# Side-chain preferences of a minibinder against a bacterial dehydrogenase

An isoleucine on a surface helix marks the centre of this site on a bacterial dehydrogenase, with a methionine-proline loop to one side and acidic residues along the rim. The 87-residue minibinder meets it with its second and third helices.

Target sequence: MKFMVIRRADAETEAGVMPGAELIADMTQFHEDAAKAGIVIAGSGLMPTSRGAKVKFNNGRPTVIDGPFAEAKELIAGYTLIEVPSREAAIEWVKGWPRLDGHGNVEIEIRQLFTEEDFGDAYTEAMASRDAARNALGKPE

Starting binder sequence: SGNYTPEEKKAVEEAYKEIQEVLKKHPVEPGPSRKELKEFIEDLEKIQKKYGVVFSVQDFFDIPKLYKRGARRELEEYLRRWRRRGQ

Predicted starting complex, target first:
């Protein structure tokens, strides 16, 4: 199963505050250990939203909105794509996140990606099992 | 962007020279300890402070990653591209 692991932005990341050497070393170690274990597919930090833009489409018409973005709740500062056996395995991996990040006050969001395997056999089997259970509860005549 | 001032271009060139001395002090070899990794990063921070904001936050994650992997050729190519960004 593949997941996007999203580090939420905060005031320091939006201001471009440089991380300290201990955080960089901890984060480098954390990601390299995961890469050696076959967990990490890809990842990157994101520049502050002041370097970004939105393109909004309204009835097919694009409008450009330059950063920075005032609605801070959903801003992101970085992402890591991982492959692990389950959502629970993703959670356990994220629990090892370096404590120095965000001065211990970081929020890491975990979102599952669609894959052919998740669309294929697992999805098909889950739908078939659910349909069979519904039919049994409905009592055939 | 590609539009550095002459002062910024000079800072990048001087920083690049000092980074080469850091690489002589910290040879790029597979599996440095956390202590060695931290010391390498600290030497880059000194260059950052000396010349102002010459590294992005992403550079401070990418460069130590390549160093930790012992990826000498890739790190030197990364630094050459970094050097050229303001030209």
């Amino acid at each position: 199963m593949k997941f996007m692991v999203i580090r939420r932005a905060d005031a320091e990341t939006e201001a471009g505050v440089m991380p300290g050497a201990e955080l960089i070393a901890d984060m480098t170690q954390f990601h390299e250990d995961a890469a050696k274990a076959g967990i990490v597919i890809a990842g990157s930090g994101l520049m502050p939203t002041s370097r970004g833009a939105k393109v909004k489409f309204n009835n097919g018409r694009p409008t450009v909105i330059d950063g920075p973005f005032a609605e801070a709740k959903e801003l992101i500062a970085g992402y890591t794509l991982i492959e692990v056996p389950s959502r629970e395995a993703a959670i356990e991996w994220v629990k090892g996140w370096p404590r120095l990040d965000g001065h211990g006050n970081v929020e890491i969001e975990i979102r599952q990606l669609f894959t052919e395997e998740d669309f294929g056999d697992a999805y098909t089997e889950a739908m078939a099992s659910r349909d069979a259970a519904r039919n049994a509860l409905g009592k055939p005549e | 962007s590609g539009n550095y001032t002459p002062e910024e271009k000079k800072a990048v060139e001087e920083a690049y020279k000092e980074i080469q001395e850091v690489l002589k002090k910290h040879p790029v070899e597979p599996g440095p300890s956390r202590k060695e990794l931290k010391e390498f990063i600290e030497d880059l921070e000194k260059i950052q402070k000396k010349y102002g904001v010459v590294f992005s936050v992403q550079d401070f994650f990418d460069i130590p990653k390549l160093y930790k992997r012992g990826a000498r050729r890739e790190l030197e190519e990364y630094l050459r591209r970094w050097r050229r960004r303001g030209q």

All structures here are predictions, and effects on binding are calculated from them rather than measured. Each variant is built on, and compared with, the best design so far, called the reference.

## The start of the target helix and its central face

The binder replacement K38V gives a large predicted gain. Lysine in helix 2 lies against target E22 and forms a salt bridge with it, while valine keeps the contact without the charge. A compact side chain may suit this spot better than a long, flexible one. K38V is carried forward.

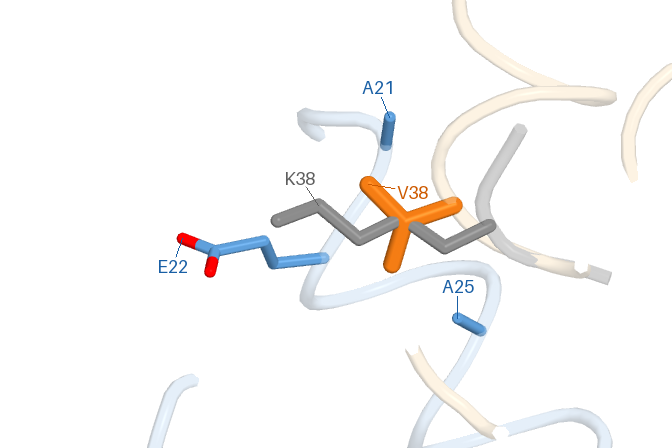
K38V, with the old side chain in gray, the new one in orange and target A21, E22 and A25 in blue. Here and below, any dashes link polar atoms that lie close in one sampled model; a bond that most other predictions lack is treated as absent in the text.

Together, E45Q and P64L make a poorer predicted binder. Binder Q45 still touches target A21, but its hydrogen bond moves from the backbone of A21 to that of P19. Binder L64 reaches target T28 as well as I24, while binder L37 loses T28 and binder F61 loses P19. Leucine may crowd its neighbours, though neither replacement can be blamed alone.

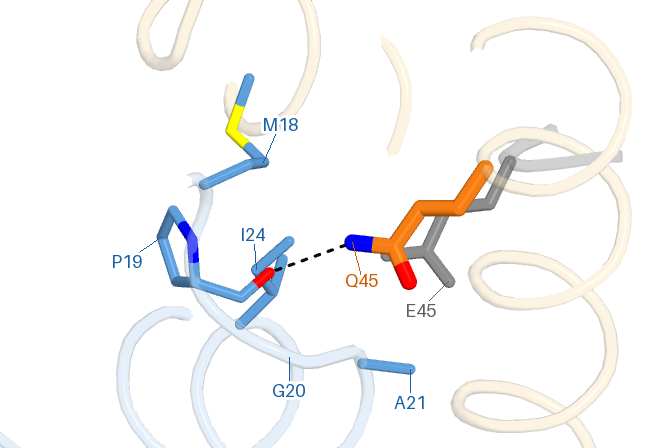
E45Q beside target M18 to A21 and I24.

With V38H, computed binding goes down sharply. Histidine touches target A21 in addition to E22, but binder R34 loses the salt bridge it makes with E22 in the reference. The ring plausibly takes up too much room here, and valine stays.

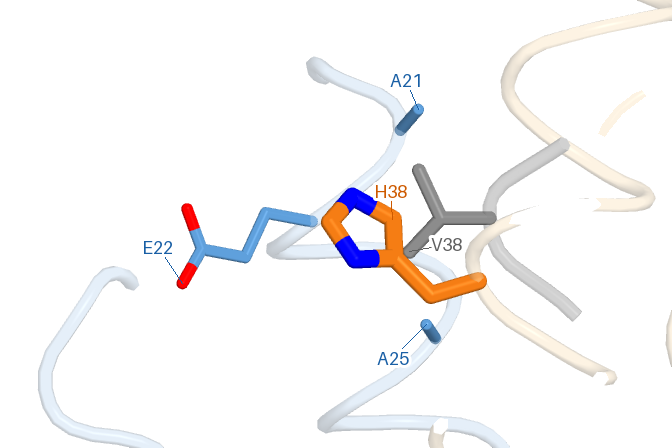
V38H with target A21, E22 and A25.

The pair I41Y and P64M is disfavored by the calculation. Binder I41 rests on target A21, I24 and A25; tyrosine gives up A25 and hydrogen-bonds to the P19 backbone. Methionine adds contact with target T28, while binder L37 loses T28 and binder E45 loses its hold on A21. The larger residues seem to displace existing contacts, but their effects cannot be separated.

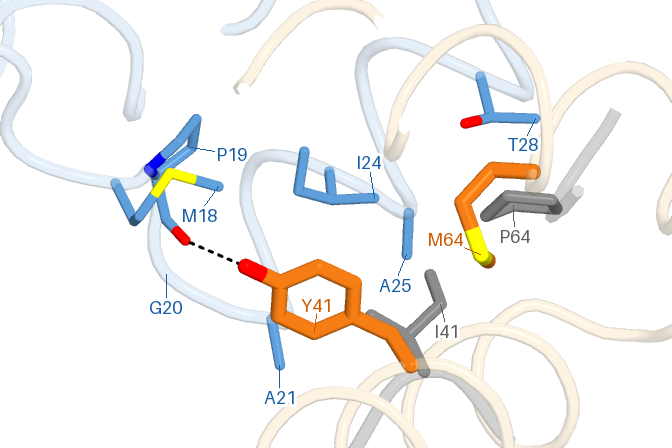
I41Y and P64M among target P19, A21, I24, A25 and T28.

P64S yields a better predicted binder. Proline touches target I24, whereas serine sits against target T28 and hydrogen-bonds to it, and binder K65 comes into contact with target E32. A small hydroxyl group suits a threonine neighbour, and removing proline may also relax helix 3. This variant becomes the reference.

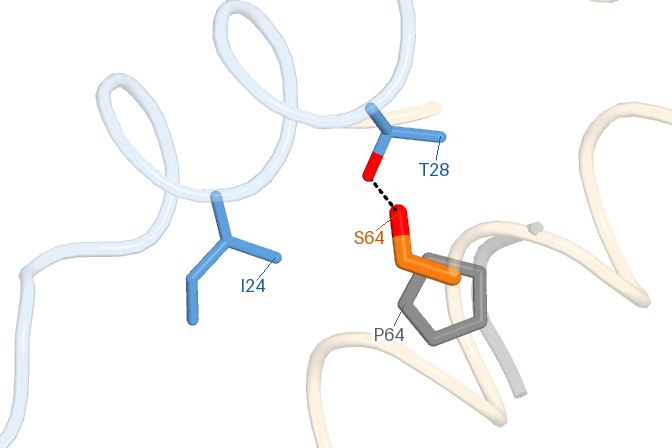
P64S next to target I24 and T28.

E45L leaves computed binding about the same. Glutamate and leucine both lean on target A21, which suggests that the charge contributes little here. The reference keeps glutamate.

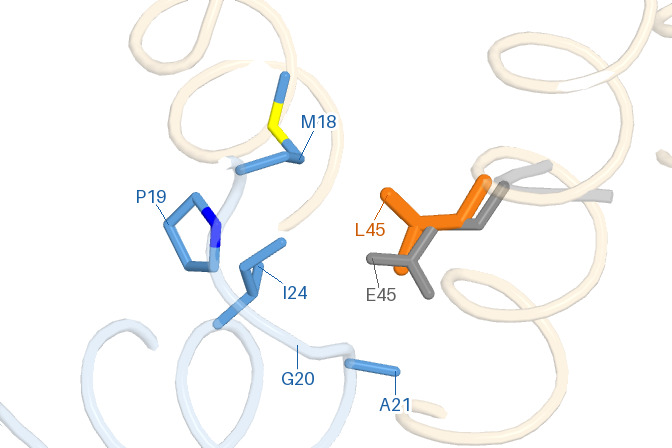
E45L facing target M18 to A21 and I24.

Combining V38H with F61W brings a large predicted loss. Histidine again spans target A21 and E22, and tryptophan adds target P19 to the I24 and M27 contacts of phenylalanine. Binder I41 no longer touches target A25, and binder R34 loses close packing with E22. The earlier result for V38H suggests that histidine could account for the loss, leaving the effect of tryptophan unresolved.

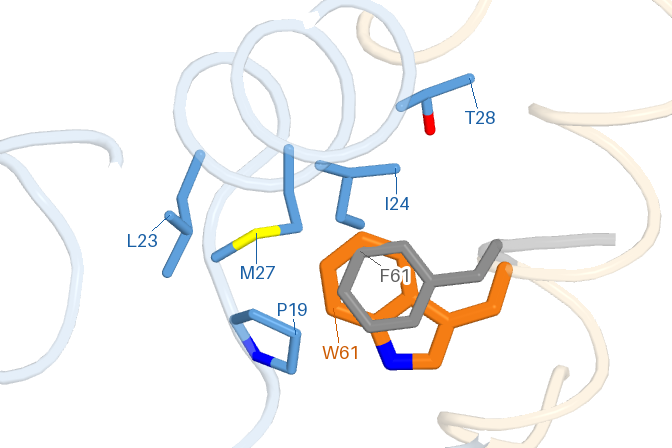
F61W with target P19, L23, I24, M27 and T28.

## Around target T28 and M27

The S64E variant is far less likely to bind, by the model. Serine hydrogen-bonds to target T28, but with glutamate the complex cannot be placed reliably, so no new contacts can be described. A longer, charged side chain is probably hard to accommodate so close to T28 and the nonpolar I24.

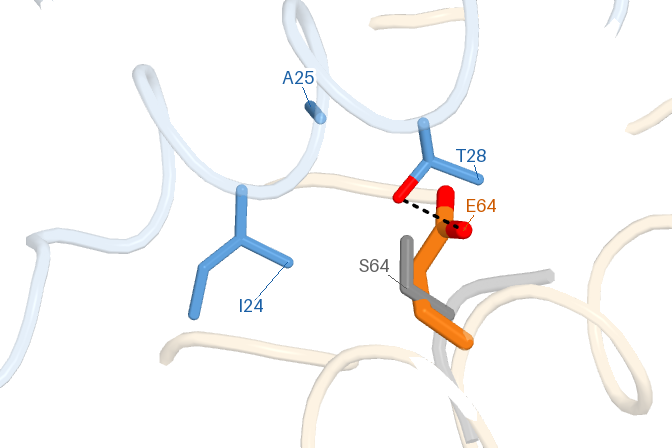
S64E near target I24, A25 and T28.

E45L and K68L together are favored by the calculation. Binder L45 keeps the contact with target A21. Binder L68 covers target T28, Q29 and E32 as lysine does, without the hydrogen bond to Q29. Because E45L alone is neutral on the same reference, the gain probably comes from K68L, whose leucine may fit the carbon portions of these polar residues. It comes despite lost packing at binder R34 and L37 and the loss of the hydrogen bond from binder S64 to T28. Both replacements enter the reference.

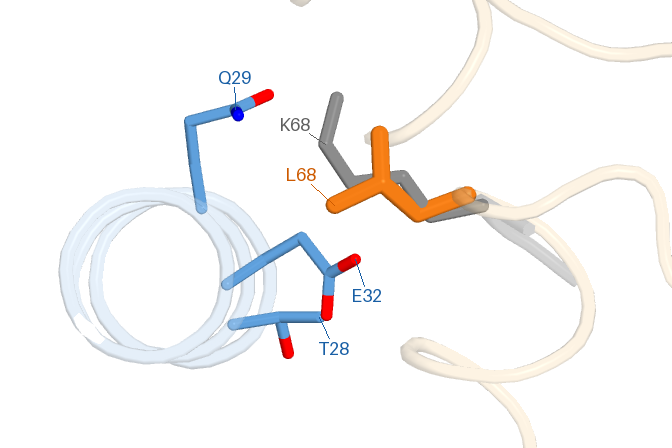
K68L against target T28, Q29 and E32.

F61M produces no clear predicted change. Phenylalanine touches target I24 and M27, and methionine retains only M27. A flexible nonpolar residue seems adequate, perhaps because binder I41 and F60 also cover I24. The reference retains F61.

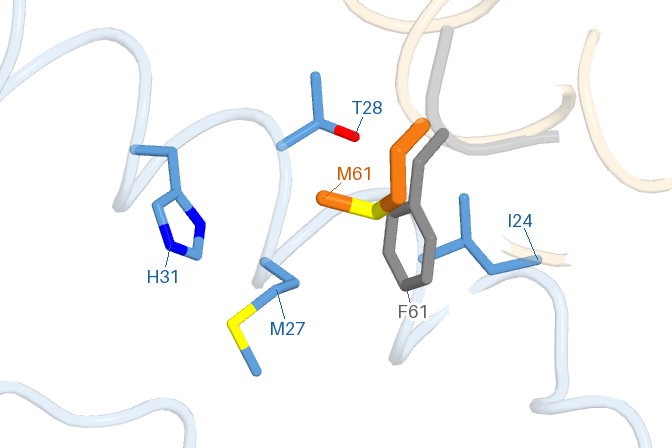
F61M with target I24, M27, T28 and H31.

## The target loop and the acidic rim

The calculation is indifferent to L45Y. Leucine touches only target A21, while tyrosine also reaches M18 and I24 and hydrogen-bonds to the P19 backbone. The contacts do not explain why this broader coverage brings no benefit, and tyrosine is not adopted.

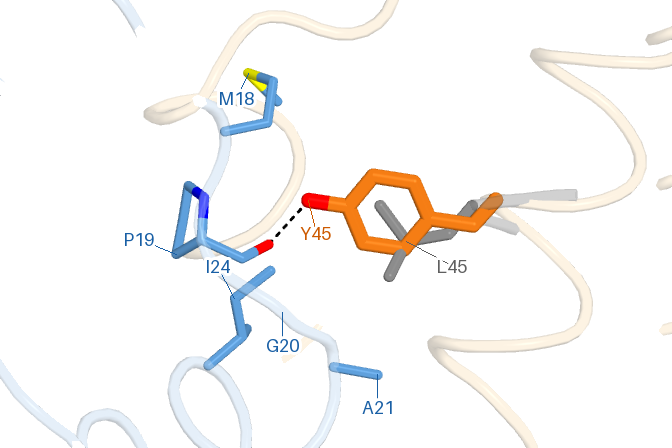
L45Y alongside target M18 to A21 and I24.

Computed binding goes down with R34S. Arginine forms salt bridges with target E22 and D26, whereas serine makes no lasting contact with the target. These acids lie a helical turn apart, and engaging both likely takes a long, positively charged side chain. Arginine stays.

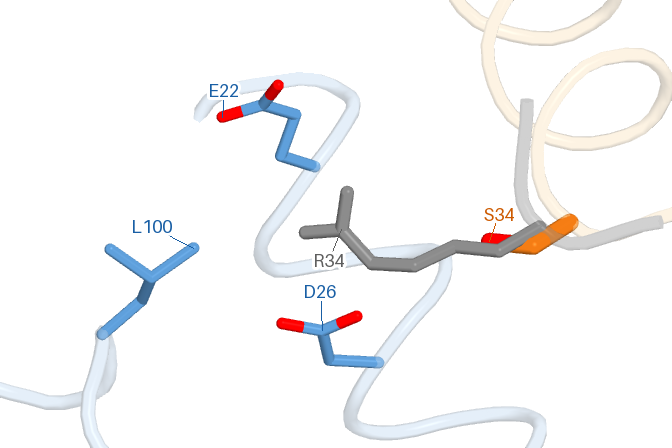
R34S with target E22, D26 and L100.

Q48E is neither favored nor disfavored by the calculation. Glutamine only grazes target M18, and glutamate has no consistent partner on the target. The position appears too peripheral to matter much, and the reference is unchanged.

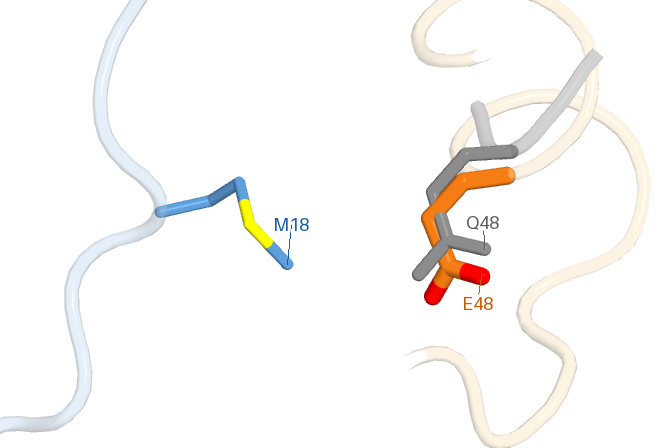
Q48E near target M18.

The K65R variant is about as likely to bind as the reference, by the model. Both lysine and arginine merely brush target T28 and E32, so exchanging one positive group for another would be expected to do little. It is not carried forward.

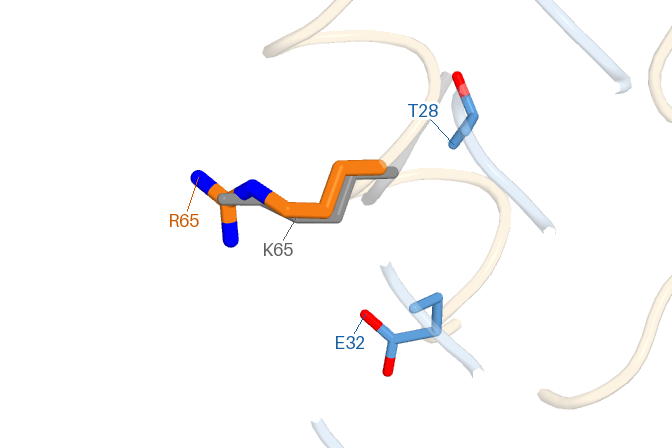
K65R beside target T28 and E32.

L45M makes an equivalent predicted binder and is set aside. Methionine adds target G20 to the A21 contact of leucine, while binder E42 loses touch with A21. This edge of the site appears to accept side chains of quite different shapes.

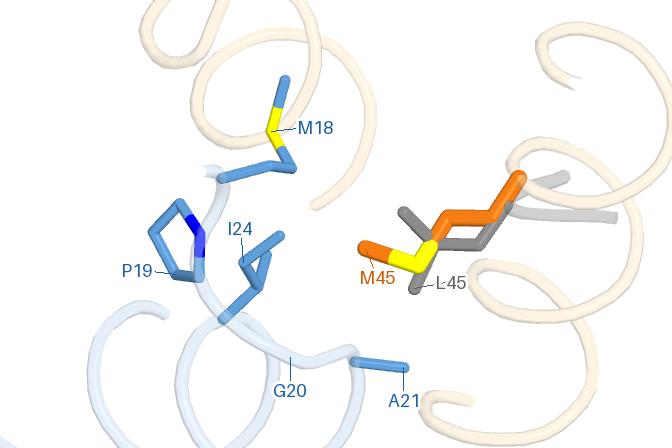
L45M with target M18 to A21 and I24.

Computed binding holds level with K65Q. Like lysine, glutamine has only glancing contact with target T28 and E32, and a hydrogen bond appears elsewhere between binder Q58 and target S44. The positive charge seems dispensable, although the reference keeps it.

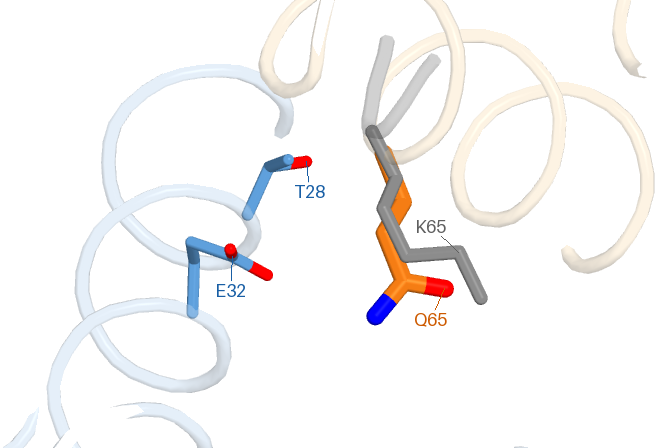
K65Q next to target T28 and E32.

V57L gives neither a predicted gain nor a loss. Both side chains lie against target M18 and P19, suggesting that valine already covers this nonpolar part of the loop adequately. Valine is retained.

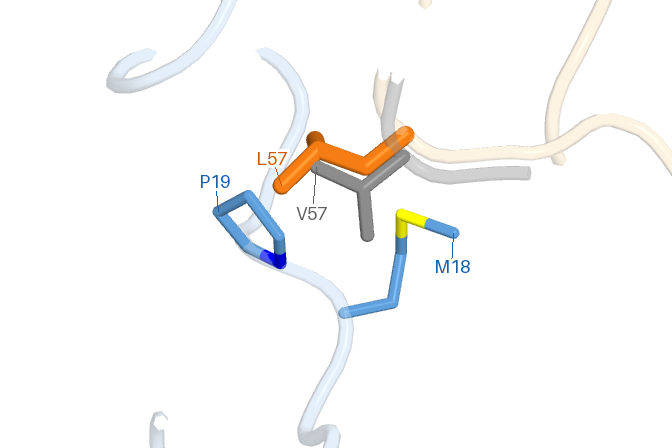
V57L against target M18 and P19.

V38P is strongly disfavored by the calculation. Proline keeps the contact of valine with target E22 and adds A25. Binder R34 gains contact with target A25 and Q29, binder Q58 hydrogen-bonds to target S44, and binder E42 loses A21. These shifts do not readily explain the loss; more likely proline, lacking a backbone amide hydrogen, distorts helix 2.

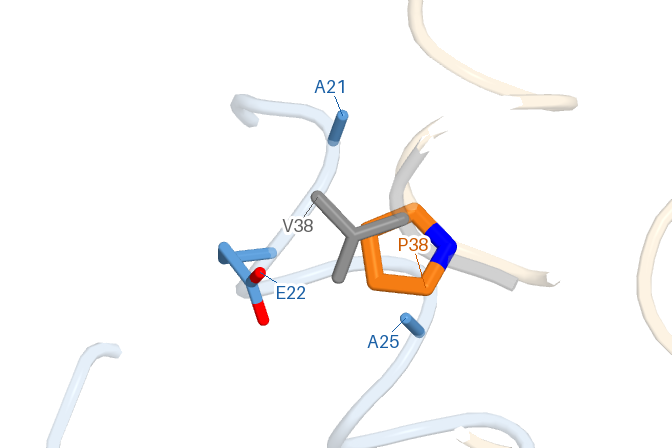
V38P with target A21, E22 and A25.

## The interface as a whole

The best design overall carries K38V, E45L, P64S and K68L. It is a far better predicted binder than the start, and its interface is modelled with confidence.

Final binder sequence: SGNYTPEEKKAVEEAYKEIQEVLKKHPVEPGPSRKELVEFIEDLLKIQKKYGVVFSVQDFFDISKLYLRGARRELEEYLRRWRRRGQ

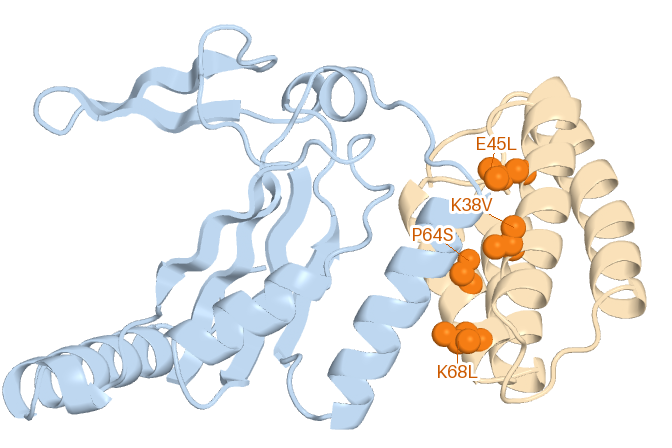
The final complex, with the target in pale blue, the binder in pale orange and side chains that differ from the start as orange spheres.

The predictions favor a nonpolar centre flanked by charge pairs. Binder I41, F60 and F61 surround target I24, binder L37 meets target A25, and binder V57 covers target M18 and P19. Methionine at 61 and leucine at 57 are tolerated. At the rim, binder R34 pairs with target E22 and D26 and is worth keeping. Binder R69 pairs with target E32, although it, L37 and F60 are untested.

The calculation prefers a compact valine at binder position 38, a small serine at 64 and, probably, a nonpolar leucine at 68. Positions 45, 48 and 65 accept every single replacement tried. It argues against lysine, histidine or proline at 38, against glutamate or proline at 64 and, less certainly, against added bulk at 41 or 64. Extra contacts alone do not reliably raise predicted binding at this site.